A minibinder against bacterial holo-[acyl-carrier-protein] synthase

The site on bacterial holo-[acyl-carrier-protein] synthase is a spread of beta strands and flanking loops, where greasy side chains lie beside hydroxyls and backbone groups. A helical minibinder has to cover this mixed surface while making up for the water it displaces. All structures and binding outcomes here are computed, not measured.

Target sequence: MAISPNIQLPPGGVLIGLGADIIEIARIRSVLLRHGERFIDRILTEEERTYCEGMAHPHKHIAARFAAKEAVSKCFTTGIGAELGWKSISVYHGQRHEPLVRLDARAQALLAQVKAERVLLTLSHTDNYAMAVAALVGAATPA

Starting binder, the first working design: MNYLERFVVKNFSKVIRGLKTKKEKEEMLKTLERFMKLMGLDVSPLLAQARKEVALGIDSDDQ

Here is the predicted structure of the unmutated complex.
């Protein structure tokens, strides 16, 4: 069972949802070989595409974005679909290079519907794998 | 043990046992540690025990 009742977090806030994903980078390479730009156009926002294409090893970063979108979709329990598309979730970086999540208007509505305020994201990749872990956090005293 | 603590322990053990190289284990362990810090969870005793049992040698069957 993925749902837990109202876990208080030490920095403040209530845990609303939790999700994780691990993906083989070779799977991403294979899809890119088979489908090329159509895969990129379906999955990545322009912001993400620009970032990944600027990297020395773009496949690892693409895999990390794919894993991040899966992890976030698991937090909502919707999966990727009508309410939460691949491009509804965009990974960018803050001033300290920390991964952050930008949500489109429909995903923001979903966030509000589940009474969450923030999406937390952690990313990693190795030579062979990318991993993402995400959480939805709401206010300690919900509005 | 609450849901978050169970989630952390499960994923920490999975990272140690499921990956092949020390470099991959270290990078994924750092990711989980970073997530724990982001969530504000202090599991220092739990982390130390889990690392002893599964992290340093993939030798859970050694004890």
């Amino acid at each position: 069972m993925a749902i837990s009742p109202n876990i208080q977090l030490p920095p403040g806030g209530v845990l609303i949802g939790l999700g994780a994903d691990i993906i083989e980078i070779a799977r991403i390479r294979s899809v890119l070989l088979r489908h090329g730009e159509r895969f990129i156009d379906r999955i990545l926002t322009e912001e993400e595409r620009t970032y990944c294409e600027g990297m020395a090893h773009p496949h690892k970063h693409i895999a990390a974005r794919f894993a991040a979108k899966e992890a976030v979709s698991k937090c909502f329990t919707t999966g990727i679909g009508a309410e939460l598309g691949w491009k509804s979730i965009s990974v960018y970086h803050g001033q300290r290079h920390e991964p952050l999540v930008r949500l489109d208007a429909r995903a923001q509505a979903l966030l509000a519907q589940v009474k969450a305020e923030r999406v937390l994201l952690t990313l990693s990749h190795t030579d062979n794998y990318a991993m993402a872990v995400a959480a939805l956090v709401g206010a300690a005293t919900p509005a | 043990m609450n849901y978050l603590e169970r989630f952390v322990v499960k994923n920490f053990s999975k990272v140690i046992r499921g990956l092949k190289t020390k470099k991959e284990k270290e990078e994924m362990l750092k990711t989980l540690e970073r997530f724990m810090k982001l969530m504000g969870l202090d599991v220092s005793p739990l982390l130390a025990q889990a690392r002893k049992e599964v992290a340093l040698g993939i030798d859970s069957d050694d004890q």

1. In the binder's second helix, arginine 34 goes to glycine and methionine 39 to tyrosine. Arg34 hydrogen-bonds to the backbone of target Leu123, while Met39 grazes target Leu9, Ala135 and their neighbors. The variant is predicted to be the weaker binder, with no reliable placement. Glycine may destabilize the helix, or tyrosine may fit poorly.

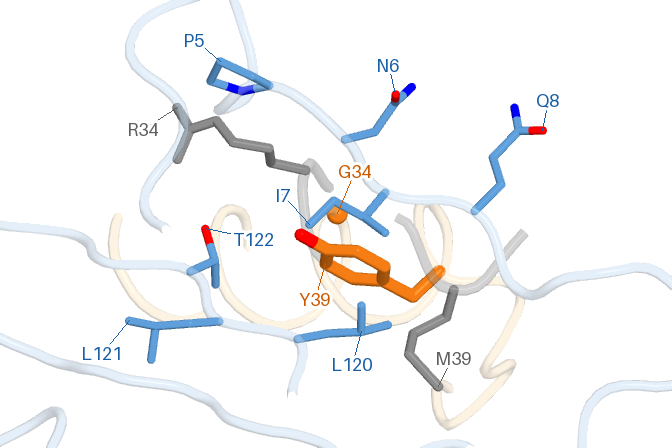
Arginine 34 to glycine and methionine 39 to tyrosine near target Ile7, Leu120 and Thr122, with old side chains gray, new ones orange and target residues blue. Dashes in these pictures mark polar contacts in a single prediction; some don't hold up in repeat predictions, and the text doesn't count them.

2. Threonine 31 goes to histidine and methionine 39 to leucine. Thr31, also on the second helix, hydrogen-bonds to target Ser124; Met39 makes only glancing contact. Predicted binding holds about steady, and neither change is kept. In a shifted pose, His31 lies against target Thr122, Leu123, Ser124 and Val133, and Leu39 stays peripheral. New packing may offset the hydrogen bonds lost at binder positions 31 and 34.

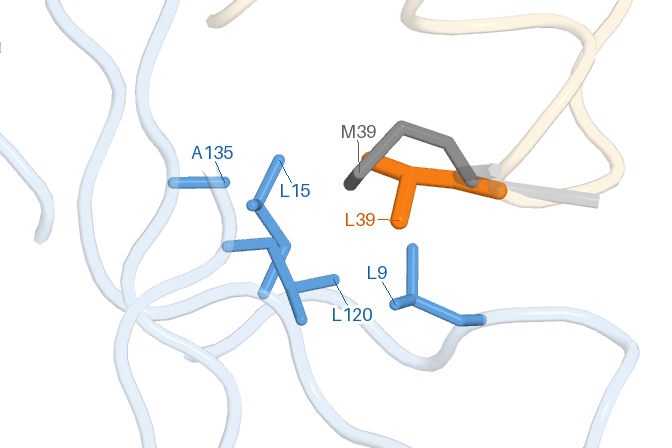
Methionine 39 to leucine beside target Leu9, Leu15, Leu120 and Ala135.

3. Phenylalanine 7 goes to glutamate and glutamate 24 to threonine. Phe7, on the first helix, rests on target Leu18; Glu24, on the second, touches target Thr126 and Tyr129 and hydrogen-bonds to Asn128. On this prediction, the pair would weaken binding. No clear pose emerges, but a carboxylate against leucine is a plausible cost.

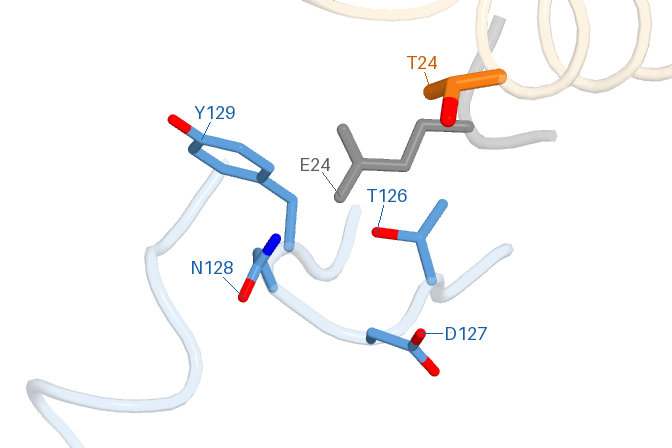
Glutamate 24 to threonine, overlaid on the earlier pose, near target Thr126, Asn128 and Tyr129.

4. Phenylalanine 7 goes to isoleucine, leucine 19 to arginine and glycine 40 to leucine. Phe7 meets target Leu18; in the binder's loops, Leu19 meets target Tyr129 and Gly40 skims Pro10 and Pro11. The modelled variant engages less strongly than the working design. Its placement is uncertain, though disturbing these hydrophobic contacts could explain the loss.

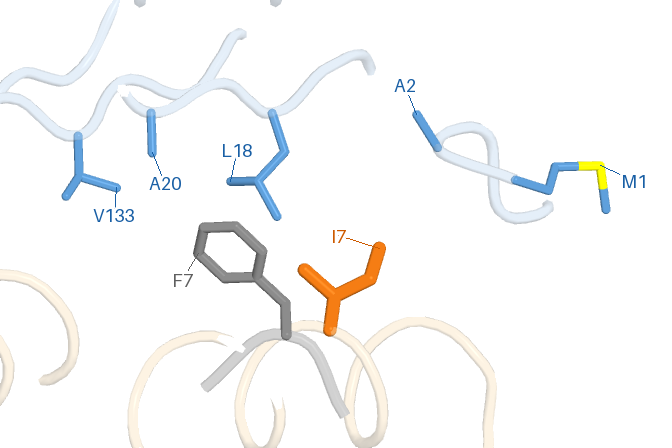
Phenylalanine 7 to isoleucine, overlaid on the earlier pose, near target Leu18, Ala20 and Val133.

5. Glutamate 27 goes to threonine, threonine 31 to tyrosine and arginine 34 to tryptophan. These successive turns of the second helix contact target Thr126, Ser124 and Leu123, respectively. The predicted hold loosens, leaving no dependable pose. Two large rings may be hard to accommodate where polar side chains hydrogen-bond to the strand.

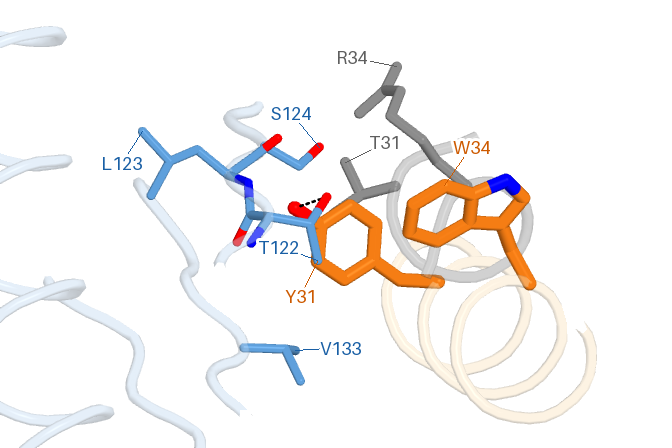
Threonine 31 to tyrosine and arginine 34 to tryptophan by target Thr122, Leu123 and Ser124.

6. Tyrosine 3 goes to aspartate and glutamate 24 to leucine. Tyr3, early in the first helix, leans on target Ile7, and Glu24 bonds to target Asn128. So changed, the binder is expected to bind less strongly, and it cannot be placed with confidence. Leucine's inability to form that hydrogen bond may contribute.

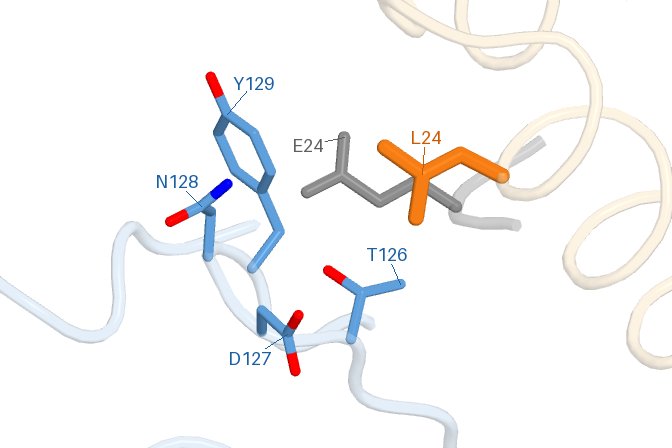
Glutamate 24 to leucine, overlaid on the earlier pose, near target Thr126, Asn128 and Tyr129.

7. In the first helix, tyrosine 3 goes to lysine and asparagine 11 to leucine. Tyr3 touches target Ile7, whereas Asn11 has no consistent partner. This is predicted to be by far the stronger binder, and it becomes the working design. Lys3 only brushes target Ile3, but Leu11 packs against target Met1 and Ala20. Binder Leu4, Phe7 and Lys14 also gain target Leu15, Gly19 and Ile22, respectively. Leucine plausibly extends the helix's hydrophobic face, although the two changes are not tested apart.

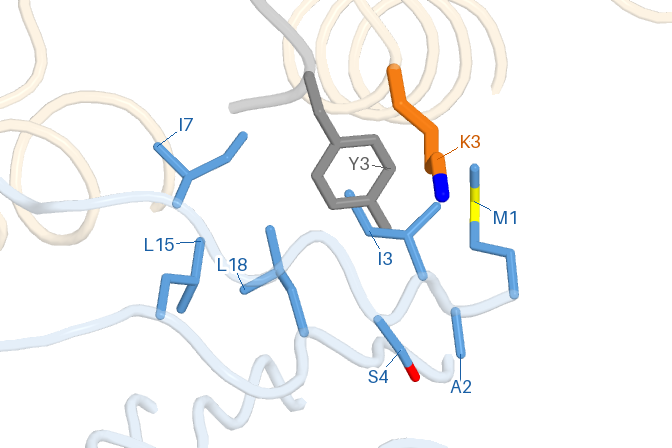
Tyrosine 3 to lysine near target Ile3, Ile7 and Leu18.

8. Leucine 19 goes to asparagine, lysine 20 to tyrosine and valine 43 to proline. Both loop residues meet target Tyr129, Leu19 by packing and Lys20 through a backbone hydrogen bond; Val43, in the third helix, has no regular contact. Computed binding improves, and all three changes carry forward. The pose shifts: Tyr20 lies against target Ile22 and Tyr129, Asn19 hardly reaches Tyr129, and Pro43 remains unengaged. Binder Phe7 adds target Ala20 and Val133. The gain may come from the new ring and a better-seated first helix together.

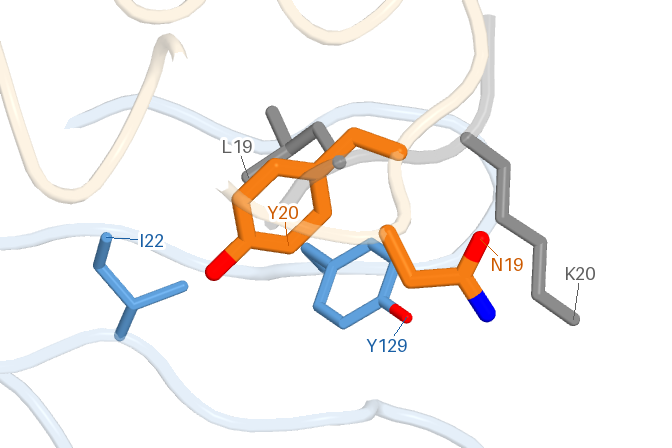
Leucine 19 to asparagine and lysine 20 to tyrosine beside target Ile22 and Tyr129.

9. Threonine 31 goes to tyrosine and methionine 39 to tryptophan. Thr31 bonds to target Ser124, and Met39 now sits on target Leu9 and Ala135. On this prediction, binding would be far weaker. Tyr31 hydrogen-bonds to target Thr122 and Trp39 to the backbone of target Ile7, but the binder moves, and its Leu11, Glu24 and Phe35 lose contacts. The bulky rings seem to make their bonds at the expense of the wider fit.

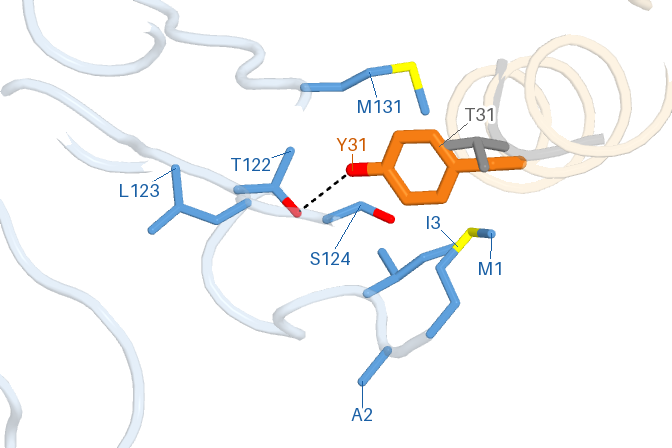
Threonine 31 to tyrosine, with the old binder overlaid on the new pose, near target Thr122, Ser124 and Met131.

10. Glutamate 24 goes to aspartate and glutamate 27 to valine. Both touch target Thr126, and Glu24 also meets target Tyr129 and bonds to Asn128. The modelled variant engages more strongly than the working design and replaces it. Asp24 hydrogen-bonds to both Thr126 and Asn128 of the target, while Val27 keeps the packing against Thr126. The shorter acid may suit this loop better, and valine may complement threonine's methyl group.

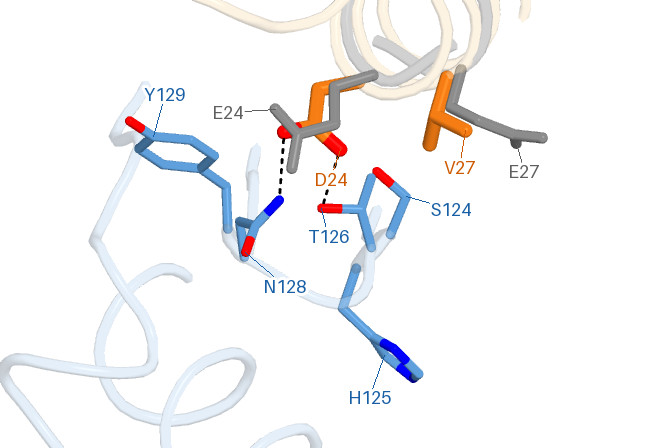
Glutamate 24 to aspartate and glutamate 27 to valine by target Thr126, Asn128 and Tyr129.

11. Arginine 17 goes to lysine in the first helix and leucine 47 to phenylalanine in the third. Neither consistently touches the target. The predicted hold is essentially unchanged, so the working design stays. The new residues also find no partner, and binder Leu32 and Leu41 lose target Val133 and Pro10 at no evident cost.

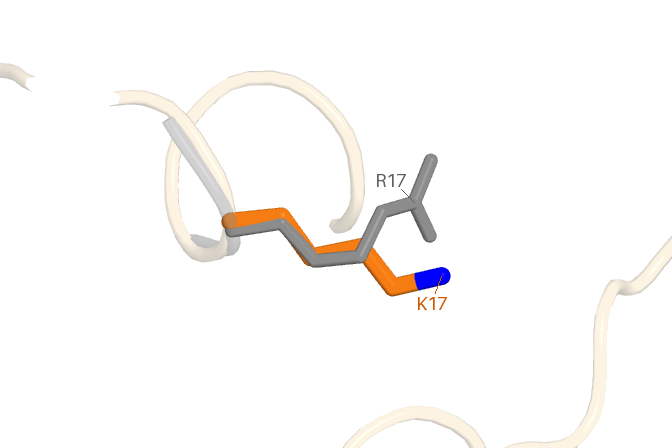
Arginine 17 to lysine, with no target residue near enough to draw.

12. Isoleucine 16 goes to methionine, glutamate 26 to aspartate and serine 60 to aspartate. They lie off the interface, in the first helix, second helix and tail. The variant is expected to bind about as strongly and is not adopted. Binder Phe7 loses target Ala20, but the replacements stay clear of the target, which probably explains the indifference.

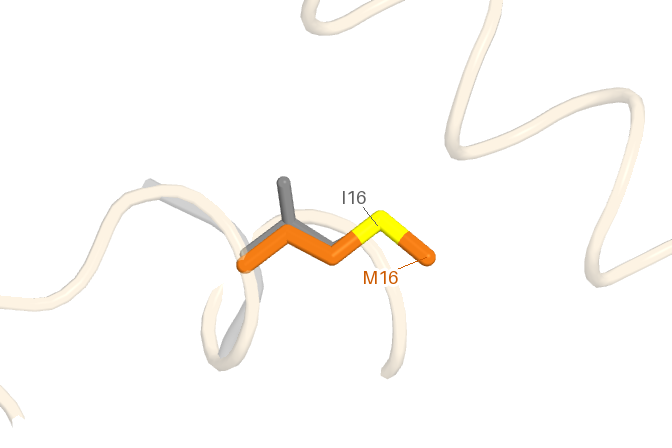
Isoleucine 16 to methionine, with no target residue in range.

13. Lysine 10 goes to aspartate in the first helix, again with glutamate 26 to aspartate and serine 60 to aspartate. None has a lasting target contact. The variant is predicted to be neither stronger nor weaker and is set aside. The added negative charge apparently lies too far from the target to matter.

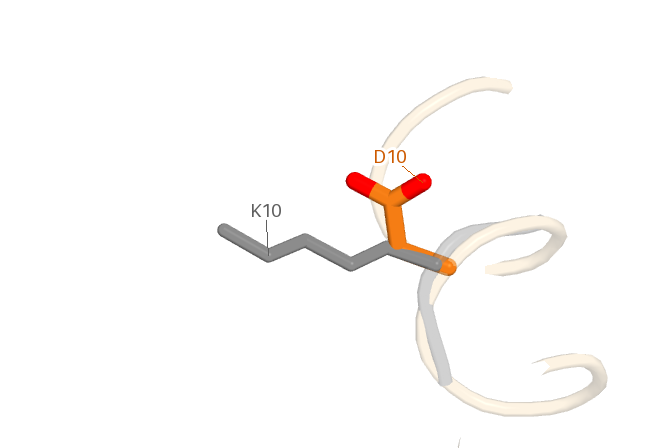
Lysine 10 to aspartate, with no target residue nearby.

14. Leucine 4 goes to phenylalanine, phenylalanine 7 to isoleucine and methionine 28 to arginine. Leu4 covers target Leu15 and Leu18; Phe7 spans target Leu18 to Ala20 and Val133; Met28, on the second helix, meets target Ile22, Tyr129 and Met131. Computed binding worsens sharply, with no trustworthy pose. Burying arginine's charge is a likely penalty, as is reshaping the first helix's contact face.

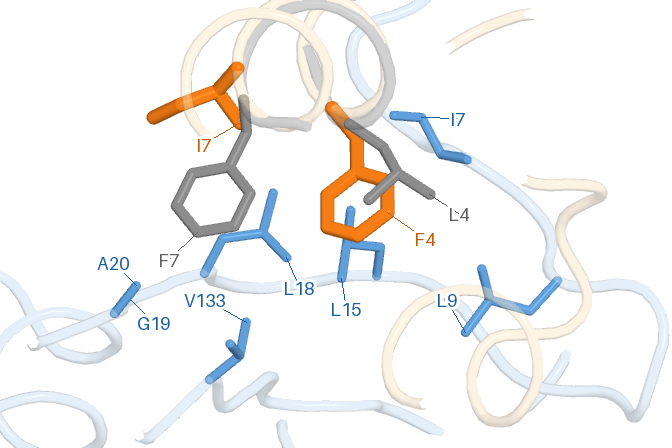
Leucine 4 to phenylalanine and phenylalanine 7 to isoleucine, overlaid on the earlier pose, near target Leu15, Leu18 and Val133.

15. Threonine 31 goes to asparagine and arginine 34 to isoleucine. Thr31 bonds to target Ser124 and touches Met131; Arg34 lies on target Thr122 and bonds to the Leu123 backbone. On this prediction, binding would be much weaker, and the pose is unresolved. Isoleucine cannot replace arginine's hydrogen bond, but designs 2 and 7 manage without it, so altered packing may matter too.

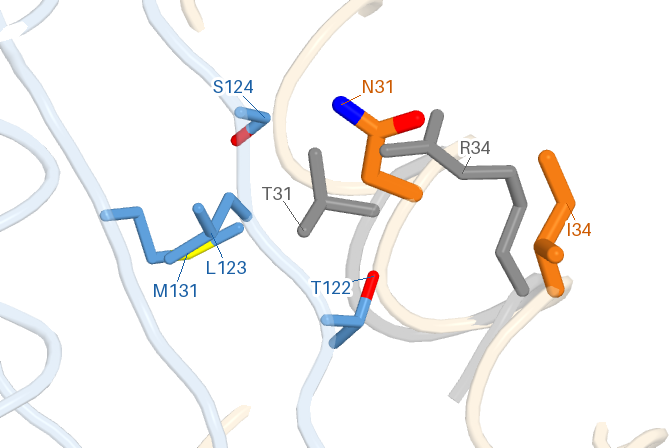
Threonine 31 to asparagine and arginine 34 to isoleucine near target Thr122, Leu123, Ser124 and Met131.

16. Phenylalanine 7 goes to tyrosine, methionine 28 to tyrosine and methionine 39 to arginine. These cover hydrophobic patches around target Leu18, Ile22 and Leu9, respectively. The modelled variant engages far less strongly than the working design and finds no convincing placement. Each change brings a polar group to a greasy surface, probably with little return for shedding its water.

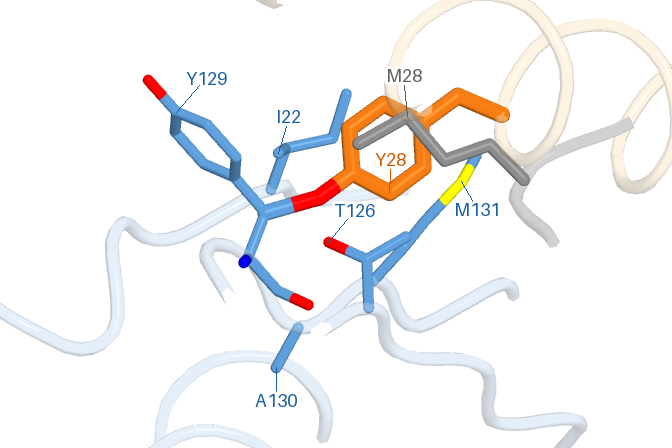
Methionine 28 to tyrosine near target Ile22, Tyr129 and Met131.

17. Leucine 56 goes to asparagine in the third helix and isoleucine 58 to aspartate in the tail. Neither has a steady partner on the target. The predicted hold stays about the same, and the working design stands. Both replacements remain outside the interface, presumably why their polarity is tolerated.

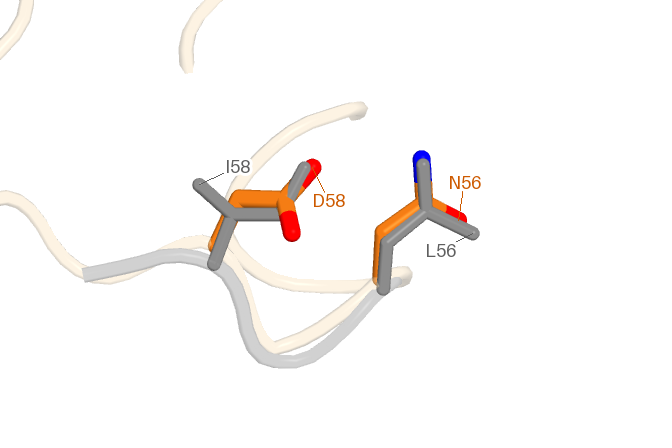
Leucine 56 to asparagine and isoleucine 58 to aspartate, with no target residue close by.

18. Threonine 31 goes to tryptophan and phenylalanine 35 to leucine. Thr31 pairs with target Ser124, and Phe35, a turn along, covers target Leu18 and Val133 to Ala135. The variant is expected to bind much less strongly. The pose shifts, with Trp31 spreading over target Ser124 and Met131 to Val133 without the hydrogen bond, and Leu35 keeping only Val133. Extra bulk at one position apparently cannot replace coverage lost at the other.

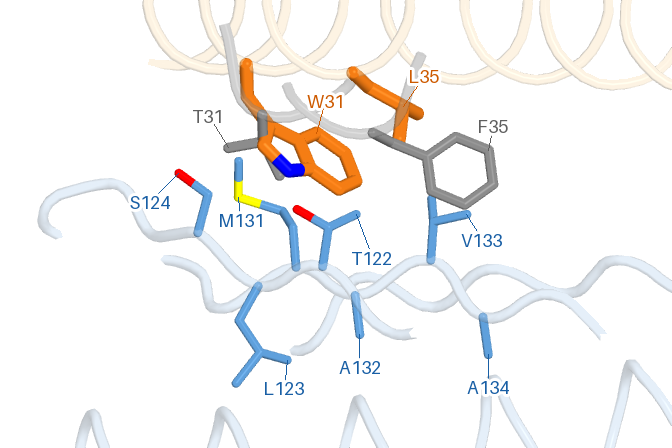
Threonine 31 to tryptophan and phenylalanine 35 to leucine by target Ser124, Met131 and Val133.

19. Methionine 28 goes to phenylalanine and phenylalanine 35 to isoleucine. Met28 meets target Ile22, Tyr129 and Met131, and Phe35 bridges target Leu18 and the Val133 strand. This is predicted to be much the weaker binder. Phe28 keeps those partners and adds target Thr126, while Ile35 trades target Leu18, Ala134 and Ala135 for Leu120 to Thr122. Binder Asn2, Leu4 and Phe7 also lose contacts, suggesting that the pair unsettles the first helix.

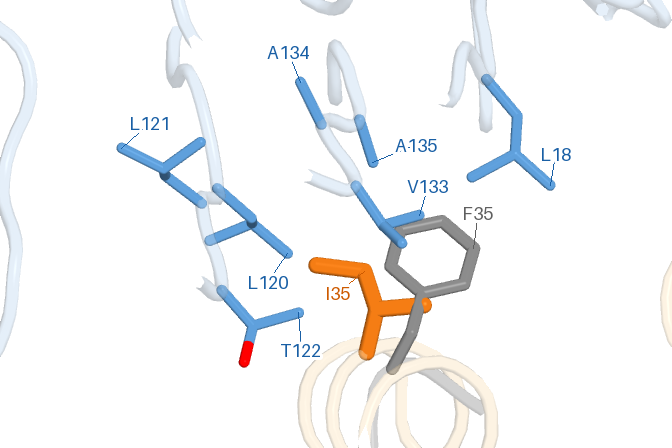
Phenylalanine 35 to isoleucine among target Leu18, Leu120, Thr122 and Val133.

The best overall is design 10, predicted to bind far better than the start and with a confidently modelled interface. It carries Lys3, Leu11, Asn19, Tyr20, Asp24, Val27 and Pro43.

Final sequence: MNKLERFVVKLFSKVIRGNYTKKDKEVMLKTLERFMKLMGLDPSPLLAQARKEVALGIDSDDQ

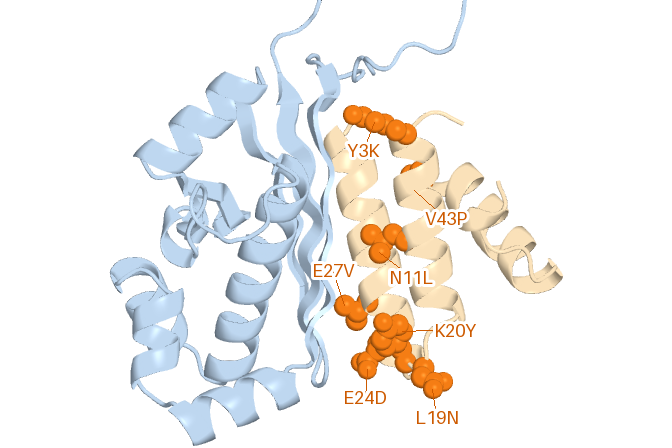
The final complex, with the target pale blue, the binder pale orange and side chains that differ from the start as orange spheres.

The predictions favor a continuous hydrophobic face across two helices, though every preference is inferred from changes made in groups. On the binder, that means phenylalanines at 7 and 35 over target Leu18 and Val133, surrounded by binder Leu4, Leu11, Met28 and Met39, with Tyr20 against target Tyr129. Along the polar edge, they favor the short acid Asp24 for target Thr126 and Asn128, with Val27 alongside, a compact Thr31 for target Ser124, and Arg34 reaching the target's Leu123 backbone.

They disfavor combinations that put charge on the hydrophobic face, swap either phenylalanine for an aliphatic residue, or place tyrosine, tryptophan or asparagine at binder position 31, although histidine there is tolerated in one pairing. Changes confined to positions off the interface make little predicted difference.